Side-chain swaps in a minibinder against a PadR-like transcriptional regulator

The target was a bacterial transcriptional regulator of the PadR-like family. Its site combined a helical surface with neighbouring strands and a loop. All structures and outcomes described here were computed by a predictive model, and real binding may differ.

Target sequence: MPPKRKQQYRHMPAFILLALAEGPIHGGAIHTVLAERMPLYKPDTSAIYRTLQQLEQDGEVVSEWDTSKSGPARKRYQLTGAGWKKLEYWREDIEMRIANLQYFLTTYQAIVKG

Starting sequence of the 74-residue binder: SEERVRELIRLAWEAINAAVATGDPKEMARATQEARETLKQLQEIRAKSPLPKKLVDDIHSVKFNILTAMAEMQ

Folding the sequences together gives this model.
């Protein structure tokens, strides 16, 4: 996949944590959730899996096999307290990035309007 | 065809379930390999023709669960 996804890759943990903030999700469904909510963001299933492994290793999510429904057993993920704290870190990081991008856009527009 | 894709998805899930349910590492490895081969067929079909969104989502779910089962084999 082309380098345009370096930004997608950097923020993938933030959007996974954001999705889990709405409630526990089976790991296989996270691709669908991200693709539906961010149409310009096309996550790779292997990248999602590896990101979830890292988040779990860091204690930010936990998982367990869900066998409670008919059909195949699936791994369900949910946020921990550390995951909520990391989501707040990402909120602050994203706010700073937005401010920088808005400076660029407003400055560019002022220059070309002149 | 879409009916062939649905059949392959069912077979992949059956293999994943067998791999997850077994306590025998040899059976886990065998069933996981069967699921991987079935996923390969699904991906080949997907590469050649567009599929309904529901089926594409199911293929992603199958792939995720195969990766999970492989990690548990260590």
């Amino acid at each position: 996949m082309p380098p345009k996804r370096k930004q997608q890759y950097r923020h993938m943990p933030a959007f996974i944590l954001l999705a889990l903030a709405e409630g526990p999700i089976h790991g296989g469904a996270i691709h669908t959730v991200l693709a539906e909510r961010m149409p310009l963001y096309k996550p790779d299933t292997s990248a999602i899996y590896r990101t979830l492994q890292q988040l779990e290793q860091d204690g930010e999510v936990v998982s367990e096999w869900d066998t409670s429904k008919s059909g195949p057993a699936r791994k369900r993920y949910q946020l921990t307290g550390a995951g909520w704290k990391k989501l707040e870190y990402w909120r602050e990081d994203i706010e700073m990035r937005i401010a920088n991008l808005q400076y660029f856009l407003t400055t560019y527009q002022a220059i070309v309007k002149g | 065809s879409e009916e062939r894709v649905r059949e392959l998805i069912r077979l992949a899930w059956e293999a994943i379930n067998a791999a997850v349910a077994t306590g025998d590492p040899k059976e886990m490895a065998r069933a996981t390999q069967e699921a991987r081969e079935t996923l390969k067929q699904l991906q080949e079909i997907r590469a050649k023709s567009p599929l309904p969104k529901k089926l594409v989502d199911d293929i992603h779910s199958v792939k995720f669960n195969i990766l999970t089962a492989m990690a548990e084999m260590q």

Helix 3 of the starting binder lay across the site, with Phe64 among target Gly27, Gly28, Thr45, Tyr49, Leu52 and Tyr77. Helix 1 met target Trp65 and the loop residues Pro72 and Ala73. Each trial swapped binder residues in the template, meaning the best design up to that point.

Trial 1. Trp13Glu left predicted binding essentially unchanged. The tryptophan, in helix 1, had rested against target Pro72, and glutamate did the same. Binder Asn17 gained a hydrogen bond to the backbone of target Gly71, and binder Val20 reached target Ala73. These additions may have offset the loss of the large ring. The swap was not kept.

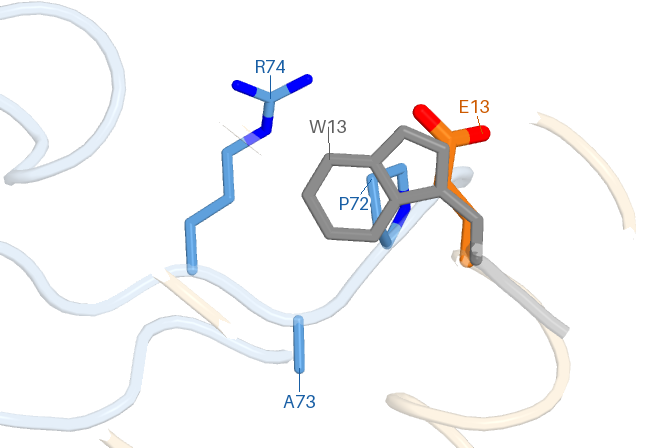
Trp13Glu beside target Pro72, Ala73 and Arg74, with the old side chain in gray, the new one in orange and target residues in blue. Here and below, any dashes link polar atoms that lie close in one sampled model; a bond that most other predictions lack is treated as absent in the text.

Trial 2. Leu67Lys was predicted to be harmful. Leucine at this helix 3 position had lain against target Ser46 and Tyr49, whereas the lysine variant could not be placed reliably on the target. A charged group was probably a poor substitute for a hydrophobic side chain covering the tyrosine ring. The template retained leucine.

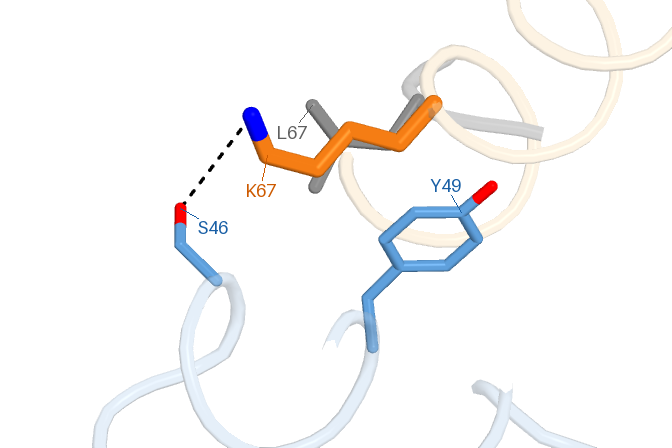
Leu67Lys with target Ser46 and Tyr49.

Trial 3. With Ser61Asn, predicted binding was reduced, and the swap was dropped. The serine, in helix 3, had sat against target Gly28 and hydrogen-bonded to its backbone. Asparagine offers a longer, neutral polar side chain with different bonding geometry, but the modelled complex was too uncertain to show why it fared worse.

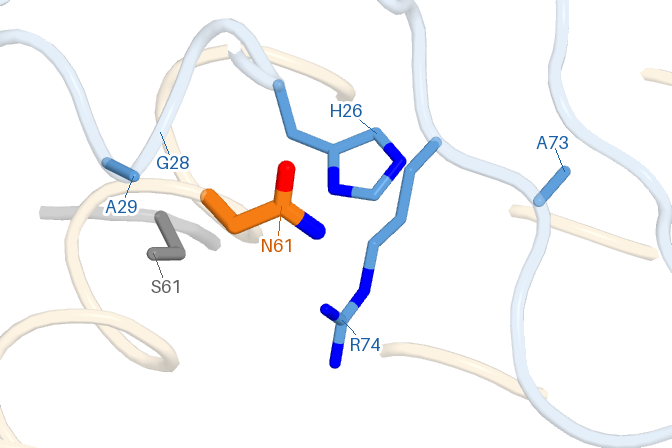
Ser61Asn near target Gly28, Ala29 and Arg74.

Trial 4. Phe64Thr and Thr68Val together reduced predicted binding. Binder Phe64 had filled the pocket running from target Gly27 and Gly28 to Tyr49, Leu52 and Tyr77, while binder Thr68, a helical turn away, had touched target Trp65 and Lys75. No dependable arrangement emerged for the variant. A small polar threonine would probably leave much of the pocket empty, although this trial alone could not separate the swaps. The pair was discarded.

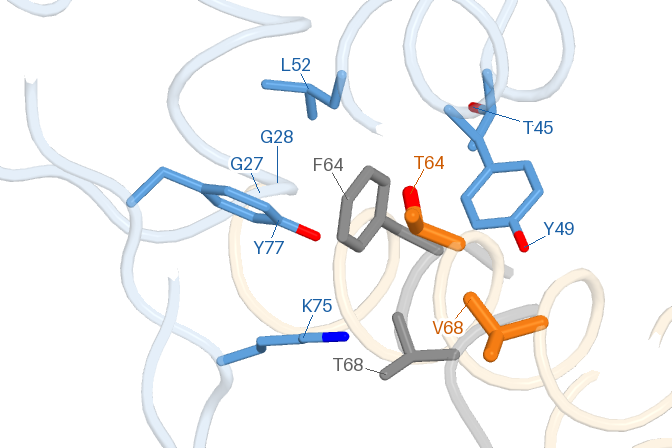
Phe64Thr and Thr68Val among target Gly27, Gly28, Tyr49, Leu52, Lys75 and Tyr77.

Trial 5. Predicted binding was reduced by Asp57Met. The aspartate, in helix 3, had contacted target Thr32 and formed a hydrogen bond with it. With methionine, the position of the binder became uncertain. The largely nonpolar side chain was plausibly a poorer partner for the threonine hydroxyl, and the template stayed as it was.

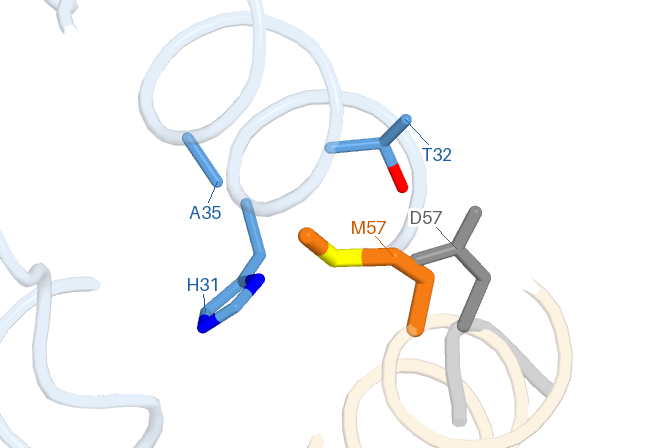
Asp57Met next to target His31, Thr32 and Ala35.

Trial 6. Thr68Val alone greatly improved predicted binding. Valine preserved the contacts with target Trp65 and Lys75 and added one with Tyr49. It has nearly the shape of threonine, with a methyl in place of the hydroxyl, which probably suited these aromatic neighbours better. The gain came even though binder Ser61 lost its hydrogen bond to target Gly28. This design became the template, and its outcome pointed to Phe64Thr as the damaging swap in trial 4.

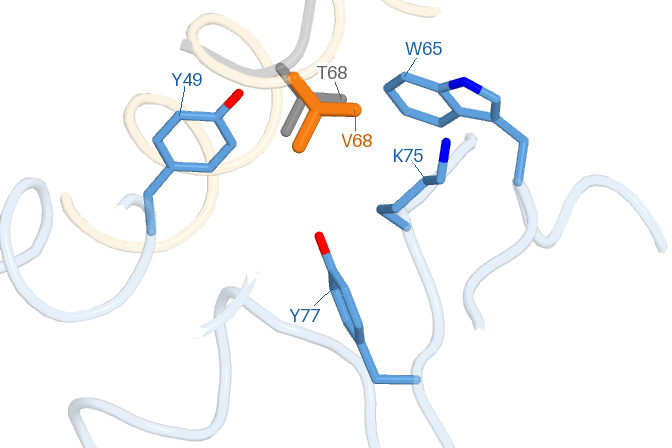
Thr68Val with target Tyr49, Trp65, Lys75 and Tyr77.

Trial 7. His60Asp was predicted to be harmless, though it offered no clear gain and was not adopted. The histidine, in helix 3, had leaned on target His31 and hydrogen-bonded to both His31 and Thr45. Aspartate only grazed target Thr45, and binder Asp57 lost its packing against target Thr32. The contacts did not explain why these losses cost so little.

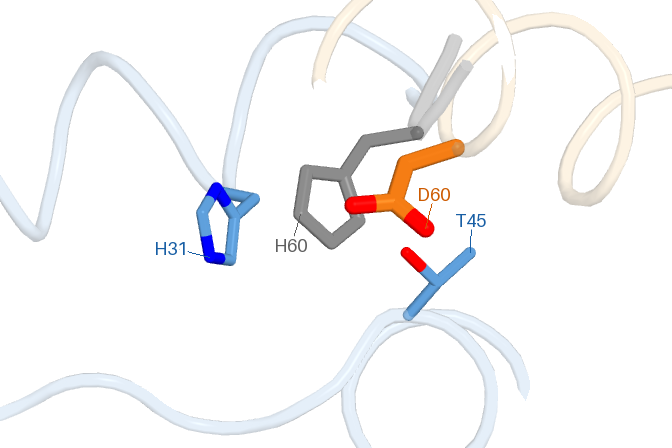
His60Asp beside target His31 and Thr45.

Trial 8. Combining Ile16Val with Val68Lys sharply reduced predicted binding, and neither was kept. Binder Ile16, in helix 1, had touched target Trp65, which binder Val68 also contacted along with target Tyr49 and Lys75. The variant had no trustworthy placement. Lysine would bring a positive charge into a largely nonpolar patch beside target Lys75, while the shorter residue 16 might cover less of the tryptophan. Either could have contributed.

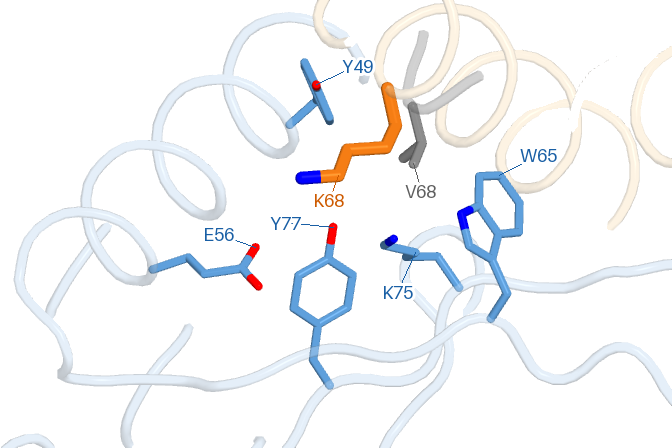
Val68Lys among target Tyr49, Glu56, Trp65, Lys75 and Tyr77.

Trial 9. The pair Phe64Leu and Ala69Ile was predicted to be very harmful. In the template, Phe64 occupied its pocket and also reached target Ile48, while binder Ala69 only brushed target Trp65. The new complex could not be modelled with confidence. Leucine may have filled the pocket less well than a flat aromatic ring, or isoleucine may have crowded the tryptophan. Both swaps were set aside.

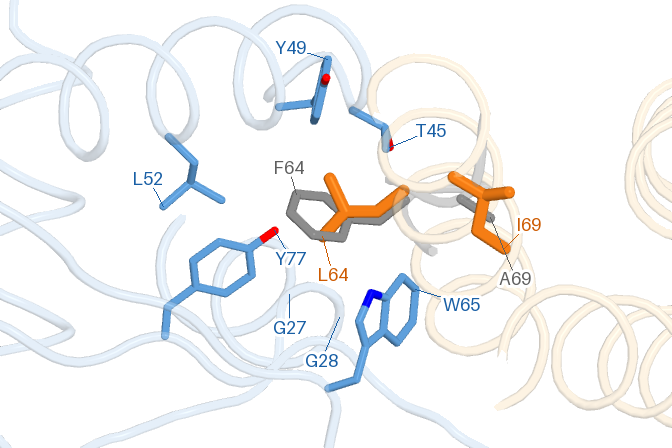
Phe64Leu and Ala69Ile with target Gly27, Gly28, Tyr49, Leu52, Trp65 and Tyr77.

Trial 10. Asn17Thr with Leu67Val reduced predicted binding, so the template stood. In helix 1, threonine maintained the hydrogen bond to the backbone of target Ala73 but packed against that residue instead of Pro72. In helix 3, valine held on to target Tyr49 and lost Ser46. Binder Ala71 gained contact with target Tyr49, but binder His60 lost both hydrogen bonds and Phe64 no longer reached target Ile48. The shorter valine may have shifted helix 3, though its effect was not isolated.

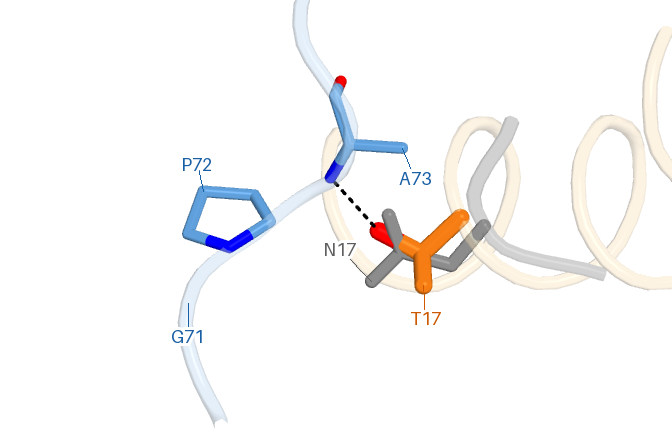
Asn17Thr near target Gly71, Pro72 and Ala73.

Trial 11. Predicted binding was greatly reduced when Leu67Val was paired with Val68Tyr. The two original side chains had shared target Tyr49 and between them covered target Ser46, Trp65 and Lys75. No reliable contacts could be assigned afterwards. Tyrosine was plausibly too bulky for the space that valine had occupied, and shortening residue 67 may have added to the cost. Neither swap was carried forward.

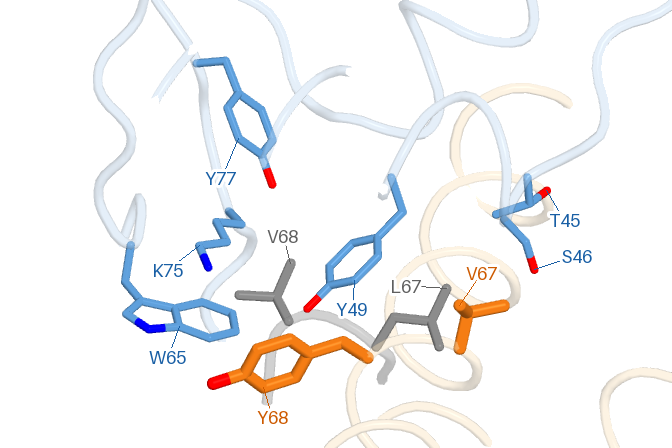
Val68Tyr and Leu67Val with target Ser46, Tyr49, Trp65 and Lys75.

Trial 12. Glu14Ser and Ser61Asp were together predicted to be helpful, and both entered the template. Binder residue 14, in helix 1, had no persistent target contact before or after. Residue 61 exchanged its contact with target Gly28 for packing and a salt bridge with target Arg74. This charge pairing was the likelier source of the gain, particularly as the similarly sized but neutral asparagine had fared poorly there. An indirect contribution from Glu14Ser could not be excluded.

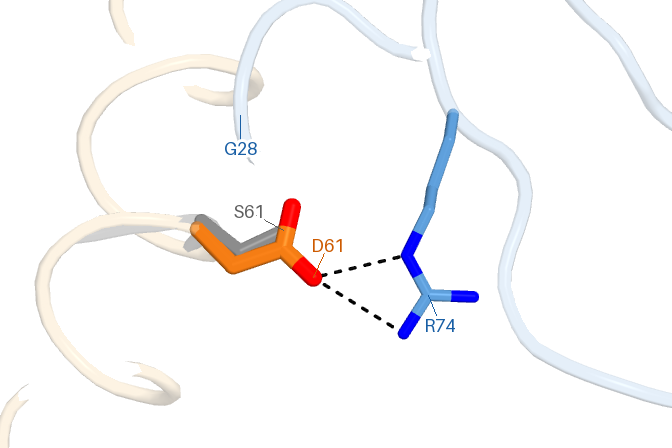
Ser61Asp with target Gly28 and Arg74.

Trial 13. Trp13Phe combined with Phe64Val strongly reduced predicted binding. At binder position 13, phenylalanine preserved the contacts with target Pro72 and Arg74. At position 64, valine touched only target Gly27 and gave up the rest of the pocket. Elsewhere, packing was gained in places, including binder Arg10 on target Pro72, and lost in others, including binder Asn65 on target Trp65. The vacated pocket was the most plausible cause, and the pair was not retained.

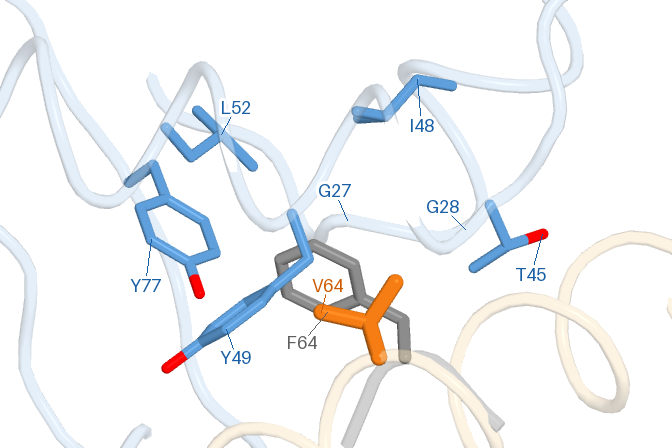
Phe64Val among target Gly27, Gly28, Thr45, Ile48, Tyr49, Leu52 and Tyr77.

Trial 14. His60Phe was predicted to be highly harmful, and histidine remained in the template. Phenylalanine still lay against target His31 but could not hydrogen-bond to it or to Thr45, and binder Val20 lost contact with target Ala73. Because aspartate had been tolerated without those bonds in an earlier template, their loss was an incomplete explanation. A bulky nonpolar ring may have been poorly suited to these polar neighbours.

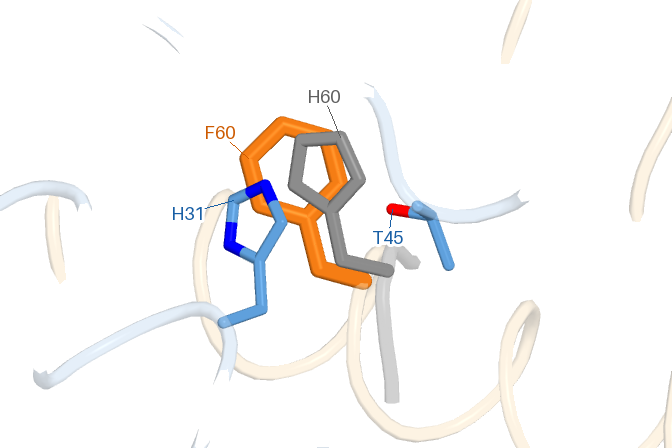
His60Phe beside target His31 and Thr45.

Trial 15. With Val20Leu and Lys53His, predicted binding was greatly reduced. Leucine in helix 1 kept the contact with target Trp65 but lost Ala73. Histidine in helix 3 made no lasting contact where lysine had formed a salt bridge with target Glu36. Binder Asn65 also came away from target Trp65. Either the missing charge pair or the extra bulk at position 20 could have been responsible, and both swaps were dropped.

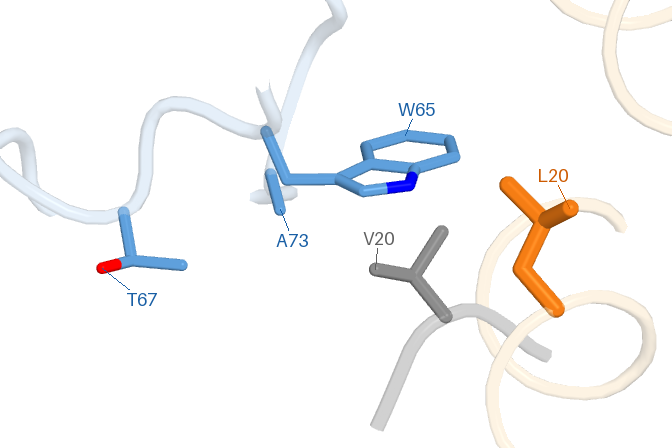
Val20Leu near target Trp65, Thr67 and Ala73.

Trial 16. On its own, Asn17Thr left predicted binding about unchanged, and the template was not replaced. Threonine gave up the packing against target Pro72 but kept the hydrogen bond to the Ala73 backbone, which may have been why it was tolerated. Binder Asp61 also stopped packing against target Arg74. The outcome suggested that Leu67Val had caused the decline in trial 10, although the templates differed.

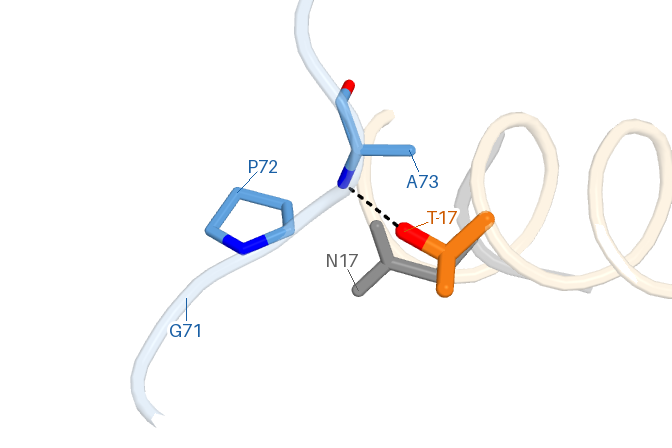
Asn17Thr with target Gly71, Pro72 and Ala73.

Trial 17. Trp13Phe together with Asn17Thr improved predicted binding, and both were kept. Phenylalanine lay against target Pro72 and Arg74, as tryptophan had. Threonine lost the asparagine's contact with target Pro72 but both hydrogen-bonded to Ala73 and packed against it. Binder Asp61 lost its packing on target Arg74 while retaining the salt bridge. Since Asn17Thr alone had been neutral, Trp13Phe made the difference in this setting, perhaps because the smaller ring let threonine settle closer to the loop.

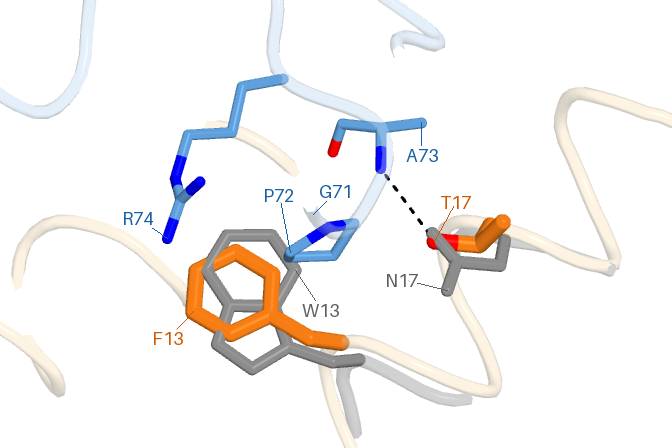
Trp13Phe and Asn17Thr beside target Gly71, Pro72, Ala73 and Arg74.

The design from trial 17 was the best overall, carrying Trp13Phe, Glu14Ser, Asn17Thr, Ser61Asp and Thr68Val. Its predicted binding was greatly improved over the start, and its interface was modelled with confidence.

Final sequence: SEERVRELIRLAFSAITAAVATGDPKEMARATQEARETLKQLQEIRAKSPLPKKLVDDIHDVKFNILVAMAEMQ

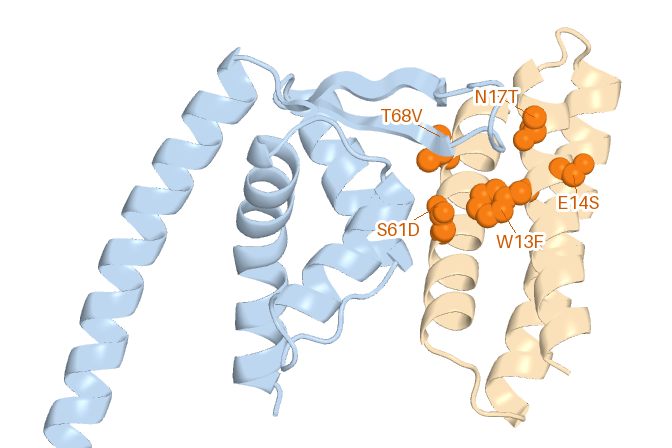
The whole final complex, with the target in pale blue, the binder in pale orange and side chains that differ from the start as orange spheres.

Overall, the predictions favored a hydrophobic centre on binder helix 3. Phe64 filled the pocket lined by target Gly27, Gly28, Thr45, Ile48, Tyr49, Leu52 and Tyr77. Beside it, binder Leu67 covered target Ser46 and Tyr49, and a compact, nonpolar Val68 met target Tyr49, Trp65 and Lys75. On helix 1, they favored Phe13 with Thr17 against target Pro72 to Arg74, while binder Ile16 and Val20 remained on target Trp65.

Around this centre, the predictions favored polar and charged partners: binder Lys53 for target Glu36, binder Asp57 for target Thr32, binder Asp61 for target Arg74, and histidine or aspartate at binder position 60. They argued against lysine at 67, methionine at 57, phenylalanine at 60 and asparagine at 61. On the less direct evidence of paired swaps, they also disfavored smaller, nonaromatic side chains at 64, valine at 67, and charged or bulky residues at 68.